User: The target is ribonucleoside-diphosphate reductase from Streptomyces.

Target sequence: MAERFGDGTKWTTGEERAARLVPPRPPRRMESTTRSFAVGEGQGYLTVARTPDGRPAEVTVLMAKQGSTLAGMMDAVSTTVTRGLRHGVPLEAFVTEYVGMRFEPAGPTNDPEIRQVGSVLDYVGRRLALDHLPEGVRPSRDPE

Starting minibinder: MDDDDEDLESLLRIARAIIRGLRRILEYVLQSPDISPEEAEEMARFAVDVMNRLLELLRRERRR

A model of the two together, with the target as the first chain:
Amino acid sequence: MAERFGDGTKWTTGEERAARLVPPRPPRRMESTTRSFAVGEGQGYLTVARTPDGRPAEVTVLMAKQGSTLAGMMDAVSTTVTRGLRHGVPLEAFVTEYVGMRFEPAGPTNDPEIRQVGSVLDYVGRRLALDHLPEGVRPSRDPE
Amino acid sequence: MDDDDEDLESLLRIARAIIRGLRRILEYVLQSPDISPEEAEEMARFAVDVMNRLLELLRRERRR
């Protein structure tokens, strides 16, 4: 509720401005789903934490081979996607960036809905689209 | 290049995708009509942190 001077001057409180300086923190207790994946010779886990209304809030791509440079890159991907979601960037923006990417490991997957992919991020993008995006927004399921 | 060119090229593709993601975040946040200087600074620090991490990963790979 805004306070006013007698001349109708409107105030913006410091509390409102401070709230916009810090991105909203997700609820401490969120439900999450972890899916193991295999892409070619690479293995890992995709974890998505959701808000109570079911929207993705955190995304983690963890490669099984810890300490590798690829694992570090996937950690950077995870950090970037999660931060974007906290600022309200649509999940679609990241999905469209990753679907169709080509890099190793690539090839057959253990996911019957996404049988072959061009990279770990191609897989992650397609899995996120199927689980969390409306059908009309999704990228094509297979590159060909 | 003395290392496996295919491995480094793959890492560069991933790094470019991460950088594009950062750009998308910055565009989304910094184009807001209500963005404050403090919000912009916090976002810049995040982007620098991610970029420094990418440089560290790529530098380590050059050493094998």

Expert: Every structure and outcome here is a prediction, with no binding measurements behind it.

User: What does I14L/S36N/L58R do to the binder? Ile14, in its first helix, rests on target Met73, Met74 and Phe103. Ser36, in the loop, grazes target Arg17 and Leu21, and Leu58, in the second helix, meets target Met73.

Expert: The mutant is far less likely to bind, by the model, and has no reliable placement. Reshaping residue 14 or putting a charge beside target Met73 may disrupt that hydrophobic patch.

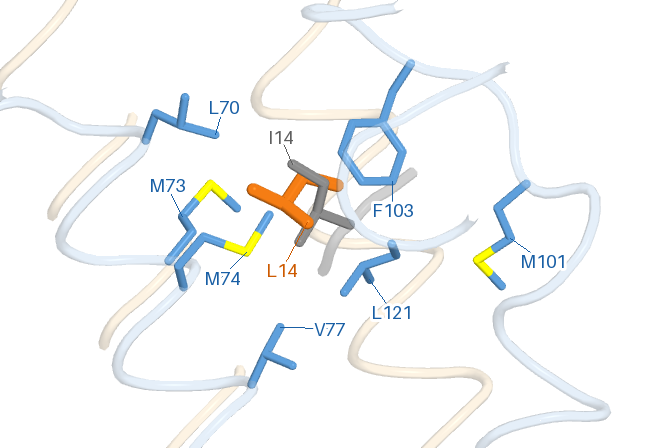
I14L near target Met73, Met74 and Phe103, with the old side chain gray, the new one orange and target residues blue. The close-ups each come from a single predicted structure, whose polar contacts are dashed; only those that persist from model to model count as bonds in the text.

User: And R20Y/V29A/E38D? Binder Arg20 forms a salt bridge with target Glu97, Val29 touches target His87, and Glu38 touches target Leu21.

Expert: Predicted binding is about unchanged, so the parent stays. Tyr20 and Ala29 keep the same partners, while Asp38 has none. The salt bridge appears dispensable.

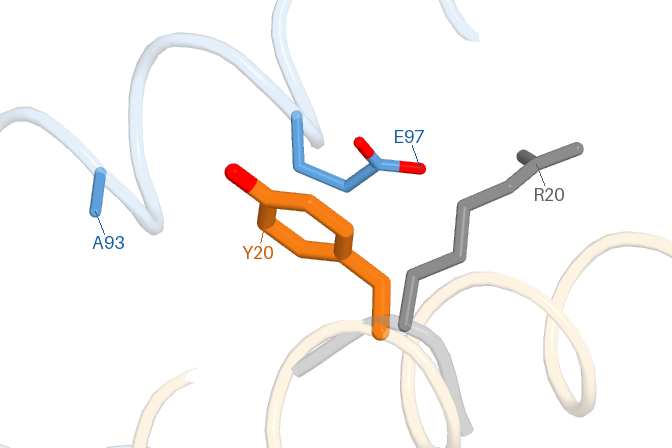
R20Y beside target Ala93 and Glu97.

User: What about R20K/V29I/M43I? Binder Arg20 pairs with target Glu97, while Val29 and Met43 both lie against target His87.

Expert: The modelled interface is much the same. Lys20 preserves the salt bridge and both isoleucines reach target His87, as suits conservative substitutions. Binder Arg53 loses its pairing with target Asp75 at no evident cost.

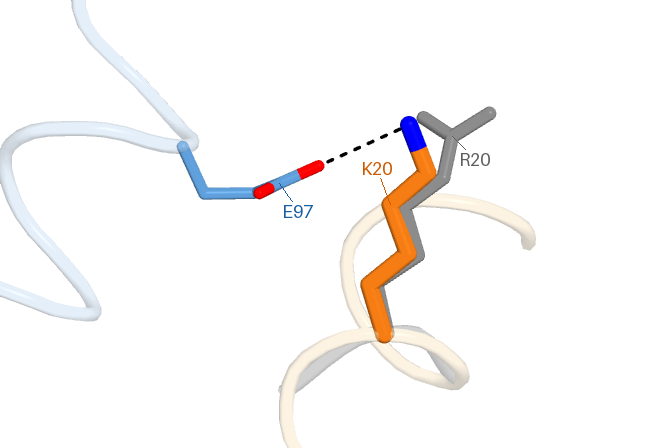
R20K beside target Glu97.

User: How does E38Y/E39V/F46D fare? Binder Glu38 touches target Leu21, Glu39 touches target Arg20 and Leu21, and Phe46 covers target Thr79 and Arg83.

Expert: It is predicted to bind far more weakly. Tyr38 and Val39 make little or no contact. Asp46 gains a salt bridge to target Arg83 but leaves Thr79, suggesting that a charge pair cannot replace the ring's broad surface.

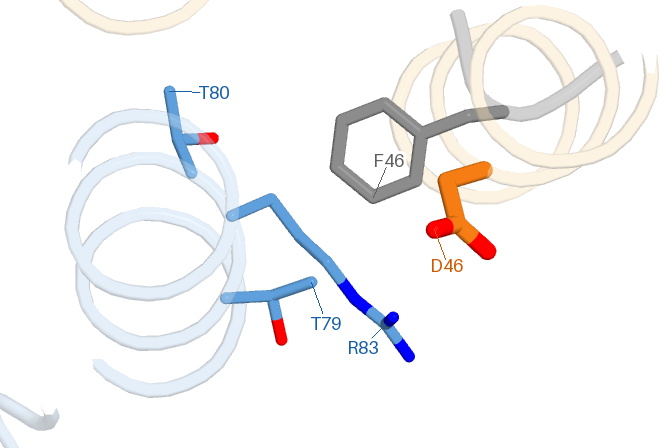
F46D with target Thr79, Thr80 and Arg83.

User: Take A17M/I25T/F46G. Binder Ala17 meets target Met101, Ile25 sits on target Thr80, Gly84 and Phe94, and Phe46 on target Thr79 and Arg83.

Expert: The modelled interface deteriorates sharply. Met17 adds target Tyr98, but Thr25 trades target Thr80 and Phe94 for Val89, and Gly46 hardly reaches the target. Lost hydrophobic packing probably outweighs the gain, and glycine may also loosen the helix.

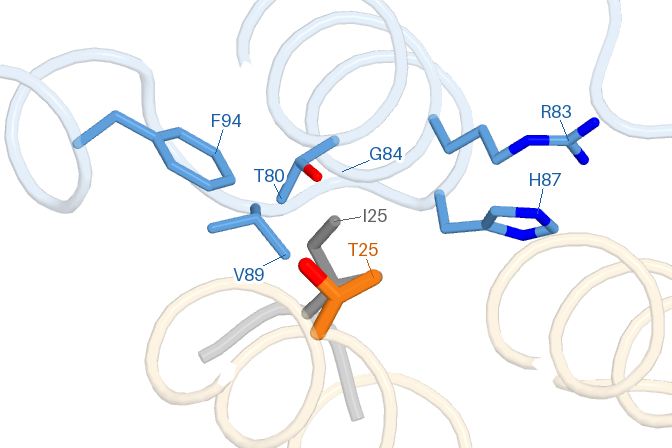
I25T among target Thr80, Gly84, Val89 and Phe94.

User: What happens with E6W/A17Q/L22H? Binder Glu6 has no lasting partner, Ala17 touches target Met101, and Leu22 brushes target Thr80.

Expert: Binding becomes much less likely, by the model, with no dependable pose. Larger or more polar side chains at 17 and 22 may fit poorly, though the substitutions cannot be separated.

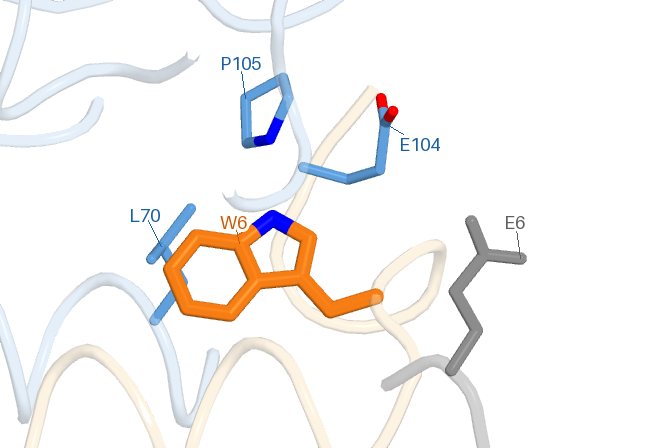
E6W laid onto the parent's pose, near target Leu70, Glu104 and Pro105.

User: And A15G/L22F/M43Q? Binder Ala15 and Leu22 only skim target Met73 and Thr80, respectively, and Met43 leans on target His87.

Expert: This mutant is predicted to bind much more weakly and finds no convincing position. Glycine could destabilize the first helix, and a ring at 22 could crowd its surroundings.

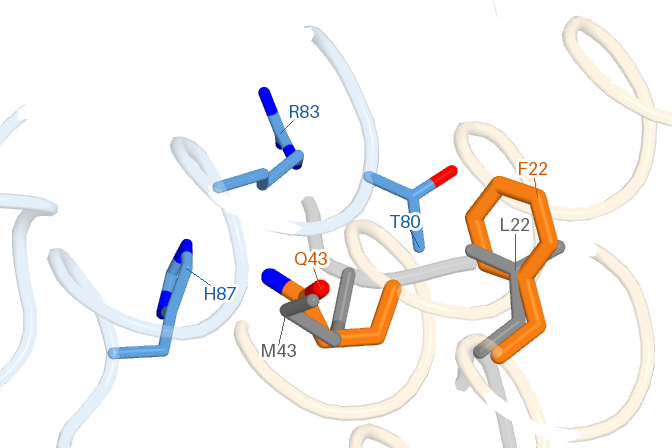
M43Q and L22F with target Thr80, Arg83 and His87.

User: What of I18L/Y28V/L58V? Binder Ile18 contacts target Ala76 and Val77, and Leu58 target Met73. Tyr28 lies across the target's Gly88, Val89 and Pro90 loop, hydrogen bonding to the Gly88 backbone.

Expert: The modelled interface deteriorates greatly. Leu18 keeps both partners, but Val28 reaches only target Val89 and Val58 loses contact. The valines are probably too short.

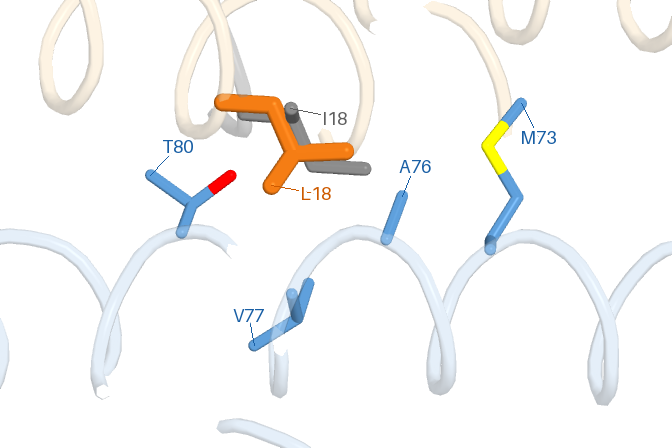
I18L with target Met73, Ala76, Val77 and Thr80.

User: How about I14R/E42K/L54G? Binder Ile14 and Leu54 share target Met73, with Ile14 also on target Met74 and Phe103. Glu42 grazes target residues 21 to 23 and Arg83.

Expert: By the model, it is far less likely to bind, and no clear pose emerges. Adding charge to the hydrophobic patch while removing a leucine from it is a plausible cause.

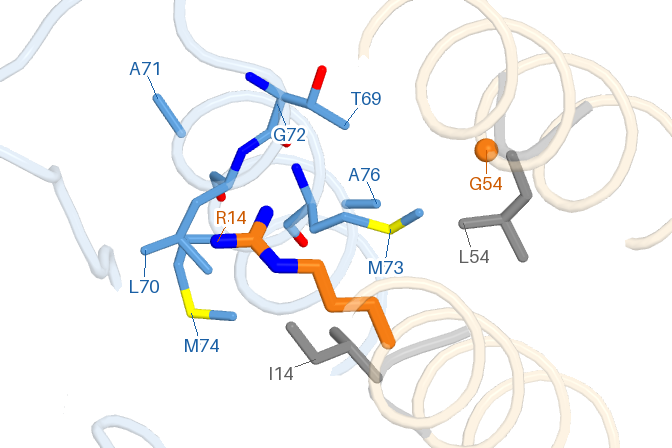
I14R and L54G laid onto the parent's pose, around target Leu70, Met73 and Met74.

User: And L22F/E42K/E61M? Binder Leu22 and Glu42 make only glancing contacts, including target Thr80 and Arg83 respectively, while Glu61 hydrogen bonds to target Thr69.

Expert: Predicted binding is far weaker, without a trustworthy pose. Met61 cannot make that hydrogen bond, and Lys42 might repel target Arg83. Phe22 also recurs from another unplaced mutant, so the cause is uncertain.

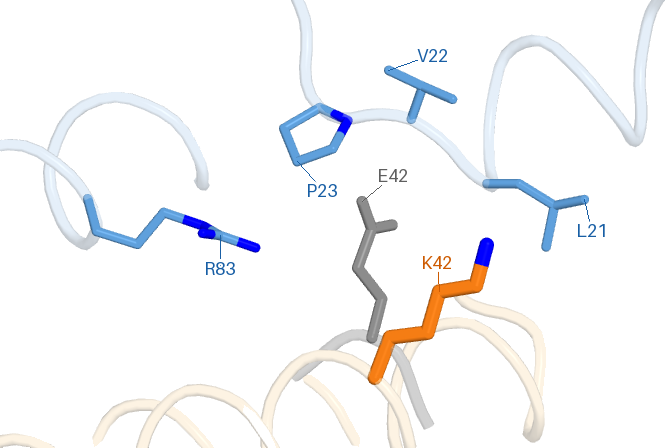
E42K laid onto the parent's pose, near target Leu21, Val22, Pro23 and Arg83.

User: What does R20S/V50D/R53E do? Binder Arg20 and Arg53 pair with target Glu97 and Asp75, respectively. Arg53 also touches target Ala76, and Val50 skims target Thr80.

Expert: The modelled interface deteriorates severely, leaving no settled pose. Other mutants tolerate losing either salt bridge, so the likelier trouble is new negative charge, with Glu53 facing target Asp75 and Asp50 perhaps partly buried.

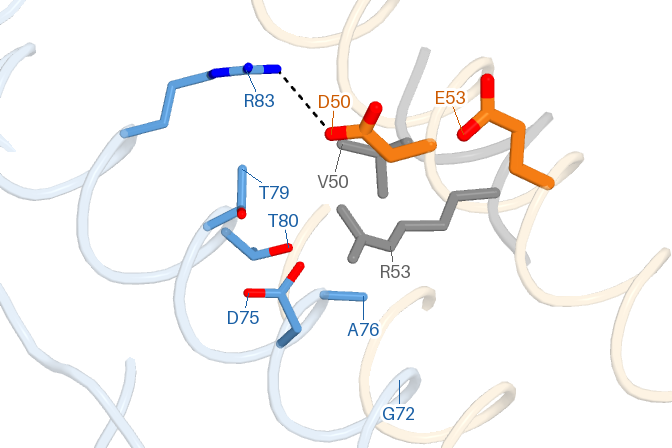
R53E and V50D with target Asp75, Ala76, Thr79 and Thr80.

User: Consider E38W/R53K/L54W. Binder Glu38 touches target Leu21, Arg53 meets target Asp75 and Ala76, and Leu54 meets target Met73.

Expert: The mutant is much less likely to bind, by the model, and cannot be placed reliably. Lys53 keeps the charge, so suspicion falls more on Trp54, which may be too bulky beside target Met73.

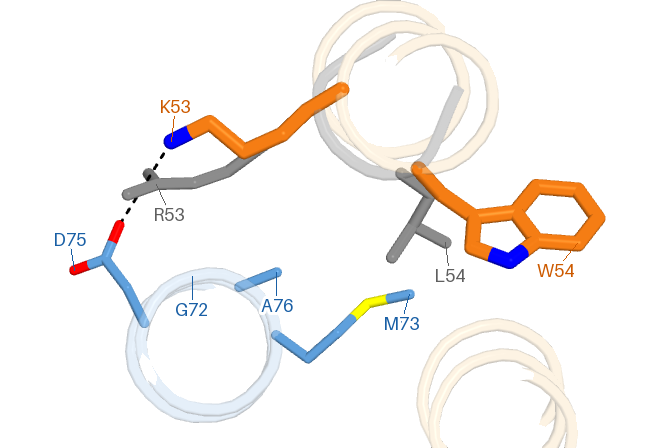
R53K and L54W with target Gly72, Met73, Asp75 and Ala76.

User: What about I18T/R24M/Y28F? Binder Ile18 sits on target Ala76 and Val77, Arg24 on target Ala93, and Tyr28 on the target's Gly88 loop, with its hydrogen bond.

Expert: It is predicted to bind more tightly and becomes the parent. Met24 spreads over target Val89, Ala93 and Phe94. Phe28 gives up the hydrogen bond but covers the loop and target His87, while Thr18 loses target Val77. Broader hydrophobic packing probably helps, though no substitution is isolated.

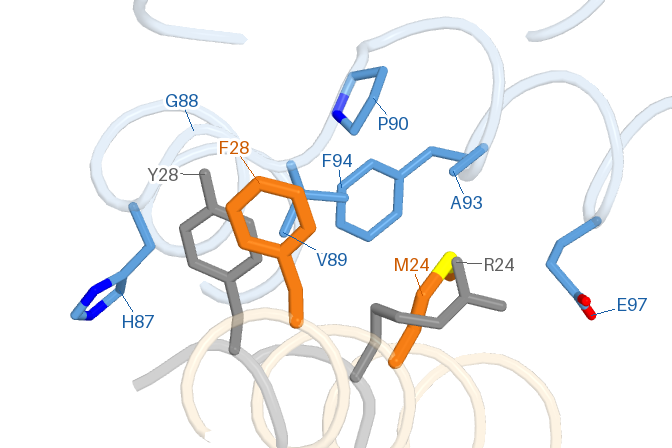
Y28F and R24M with target His87, Gly88, Val89, Pro90, Ala93 and Phe94.

User: On that parent, how does E6K/E39L/F46Y fare? Binder Glu6 has no steady partner, Glu39 just brushes target Leu21, and Phe46 rests on target Thr79 and Arg83.

Expert: The modelled interface deteriorates. Lys6 and Leu39 add almost no contact. Tyr46 hydrogen bonds to target Thr80 and keeps Arg83 but leaves Thr79, and binder Leu22 and Ile25 lose some packing. Accommodating the hydroxyl may disturb the fit.

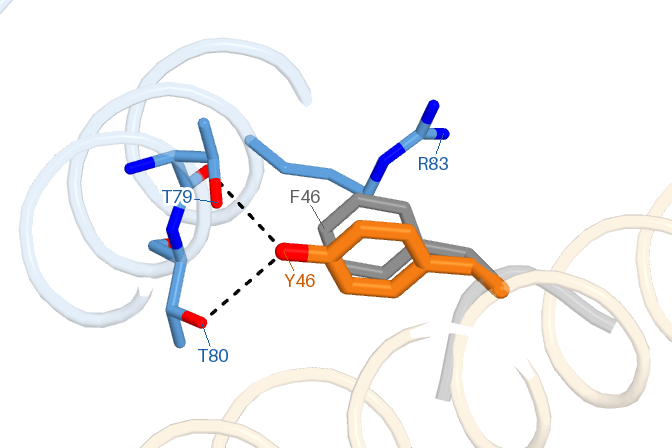
F46Y with target Thr79, Thr80 and Arg83.

User: And E6D/G21T/F28W? Binder Glu6 is free, Gly21 scarcely reaches target Thr80 and Phe94, and Phe28 spans target His87 to Pro90.

Expert: Predicted binding is about level, and the parent is kept. Asp6 stays free, Thr21 reaches target Phe94 and Glu97, and Trp28 covers the loop, hydrogen bonding to the target's His87 backbone. Small losses, such as binder Thr18 leaving target Ala76, may offset these gains.

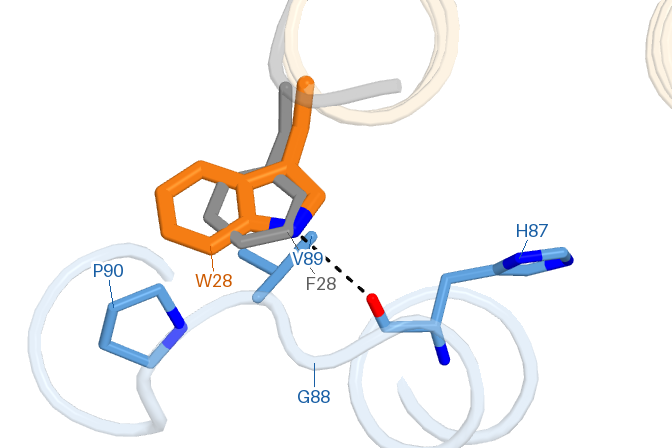
F28W against target His87, Gly88, Val89 and Pro90.

User: What does L11A/G21N/E61Q do? Binder Leu11 touches target Thr69 and Met73, Gly21 lies near target Thr80 and Phe94, and Glu61 hydrogen bonds to target Thr69.

Expert: The mutant is more likely to bind, by the model, and is carried forward. Asn21 meets target Phe94 and Glu97 and hydrogen bonds to Tyr98. Ala11 retains target Met73, and Gln61 keeps the hydrogen bond without a charge. Filling the space at 21 may help, but threonine there brought no net gain, so the credit remains uncertain.

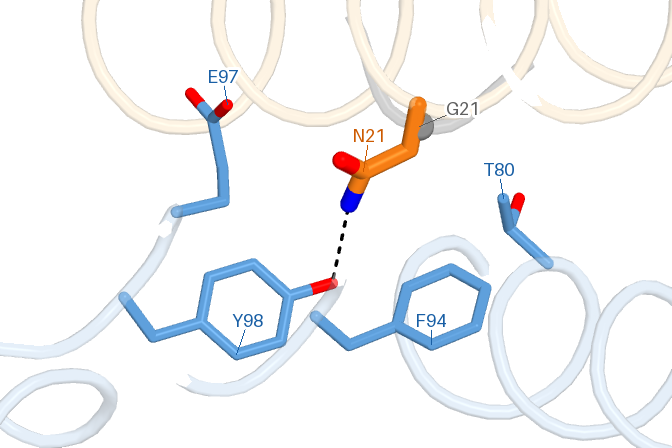
G21N among target Thr80, Phe94, Glu97 and Tyr98.

User: How about R13K/V29L/M43D? Binder Arg13 hydrogen bonds to the target's Arg102 backbone and touches Phe103. Val29 meets target His87, and Met43 now lies on target Arg83.

Expert: It is predicted to bind more weakly. Lys13 and Leu29 keep their partners, and Asp43 gains a salt bridge to target Arg83 and a hydrogen bond to His87. Contacts alone do not explain the decline, though stripping water from aspartate may be costly and some first-helix packing is lost.

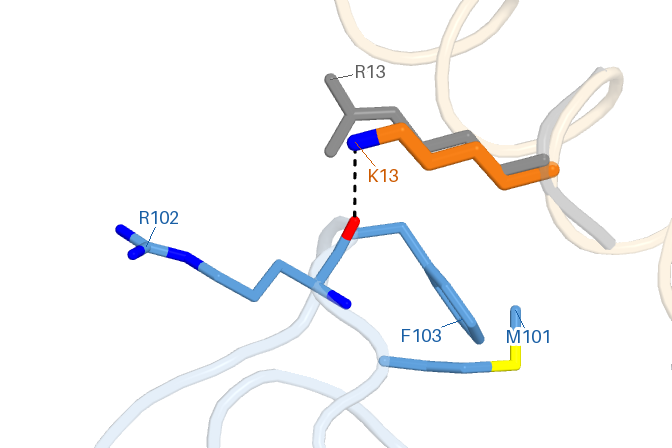
R13K beside target Met101, Arg102 and Phe103.

User: And S10A/N21L/F46W? Binder Ser10 touches target Phe103 and hydrogen bonds to the Glu104 backbone. Asn21 meets target Phe94, Glu97 and Tyr98, and Phe46 covers target Thr79, Thr80 and Arg83.

Expert: The modelled interface holds roughly steady, so the parent stays. Ala10 and Leu21 lose their hydrogen bonds but keep packing, while Trp46 hydrogen bonds to target Thr79 and rests on Thr80 and Arg83. Nonpolar contact may compensate for the lost bonds.

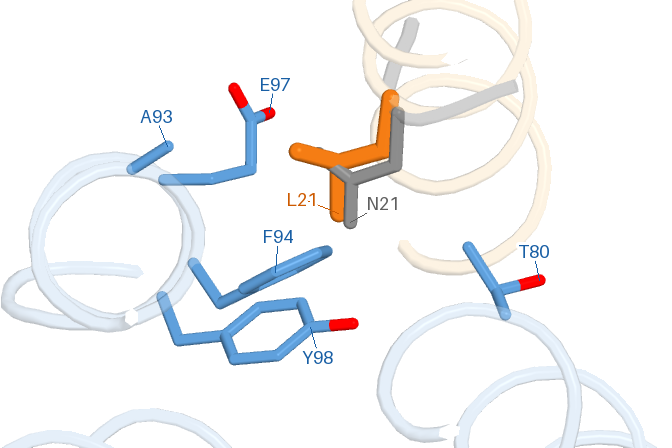
N21L with target Phe94, Glu97 and Tyr98, the parent laid onto the mutant's pose.

User: Which design is best overall, and what does this target want?

Expert: The best combines I18T/R24M/Y28F with L11A/G21N/E61Q. It is predicted to bind far more tightly than the start, with a confidently modelled interface.

Final sequence: MDDDDEDLESALRIARATIRNLRMILEFVLQSPDISPEEAEEMARFAVDVMNRLLELLRRQRRR

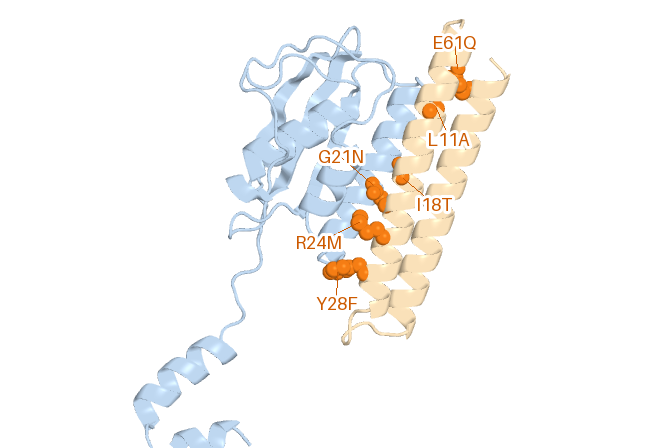
The final complex, with the target pale blue, the binder pale orange and side chains that differ from the start as orange spheres.

The predictions favor hydrophobic coverage from both binder helices, although the substitutions come in groups and single-position lessons are inferences. Binder Ile14, Leu54, Leu57 and Leu58 surround target Met73. Met24 and Ile25 cover target Phe94 and its neighbors. Position 28 suits an aromatic ring on the target's Gly88 loop, and position 46 suits phenylalanine or tryptophan against target Thr79, Thr80 and Arg83.

Position 21 accepts asparagine or leucine near target Phe94 and Tyr98. Binder Arg13 and Gln61 supply hydrogen bonds to the target's Arg102 backbone and Thr69, while positions 20 and 29 tolerate some variety.

The predictions disfavor charge or large size changes around target Met73, rings at binder position 22, small residues at 25, 28 and 46, and acidic residues at 50 and 53. Trading hydrophobic packing for a salt bridge to target Arg83 is also best avoided, since both mutants that do so are predicted to bind more weakly.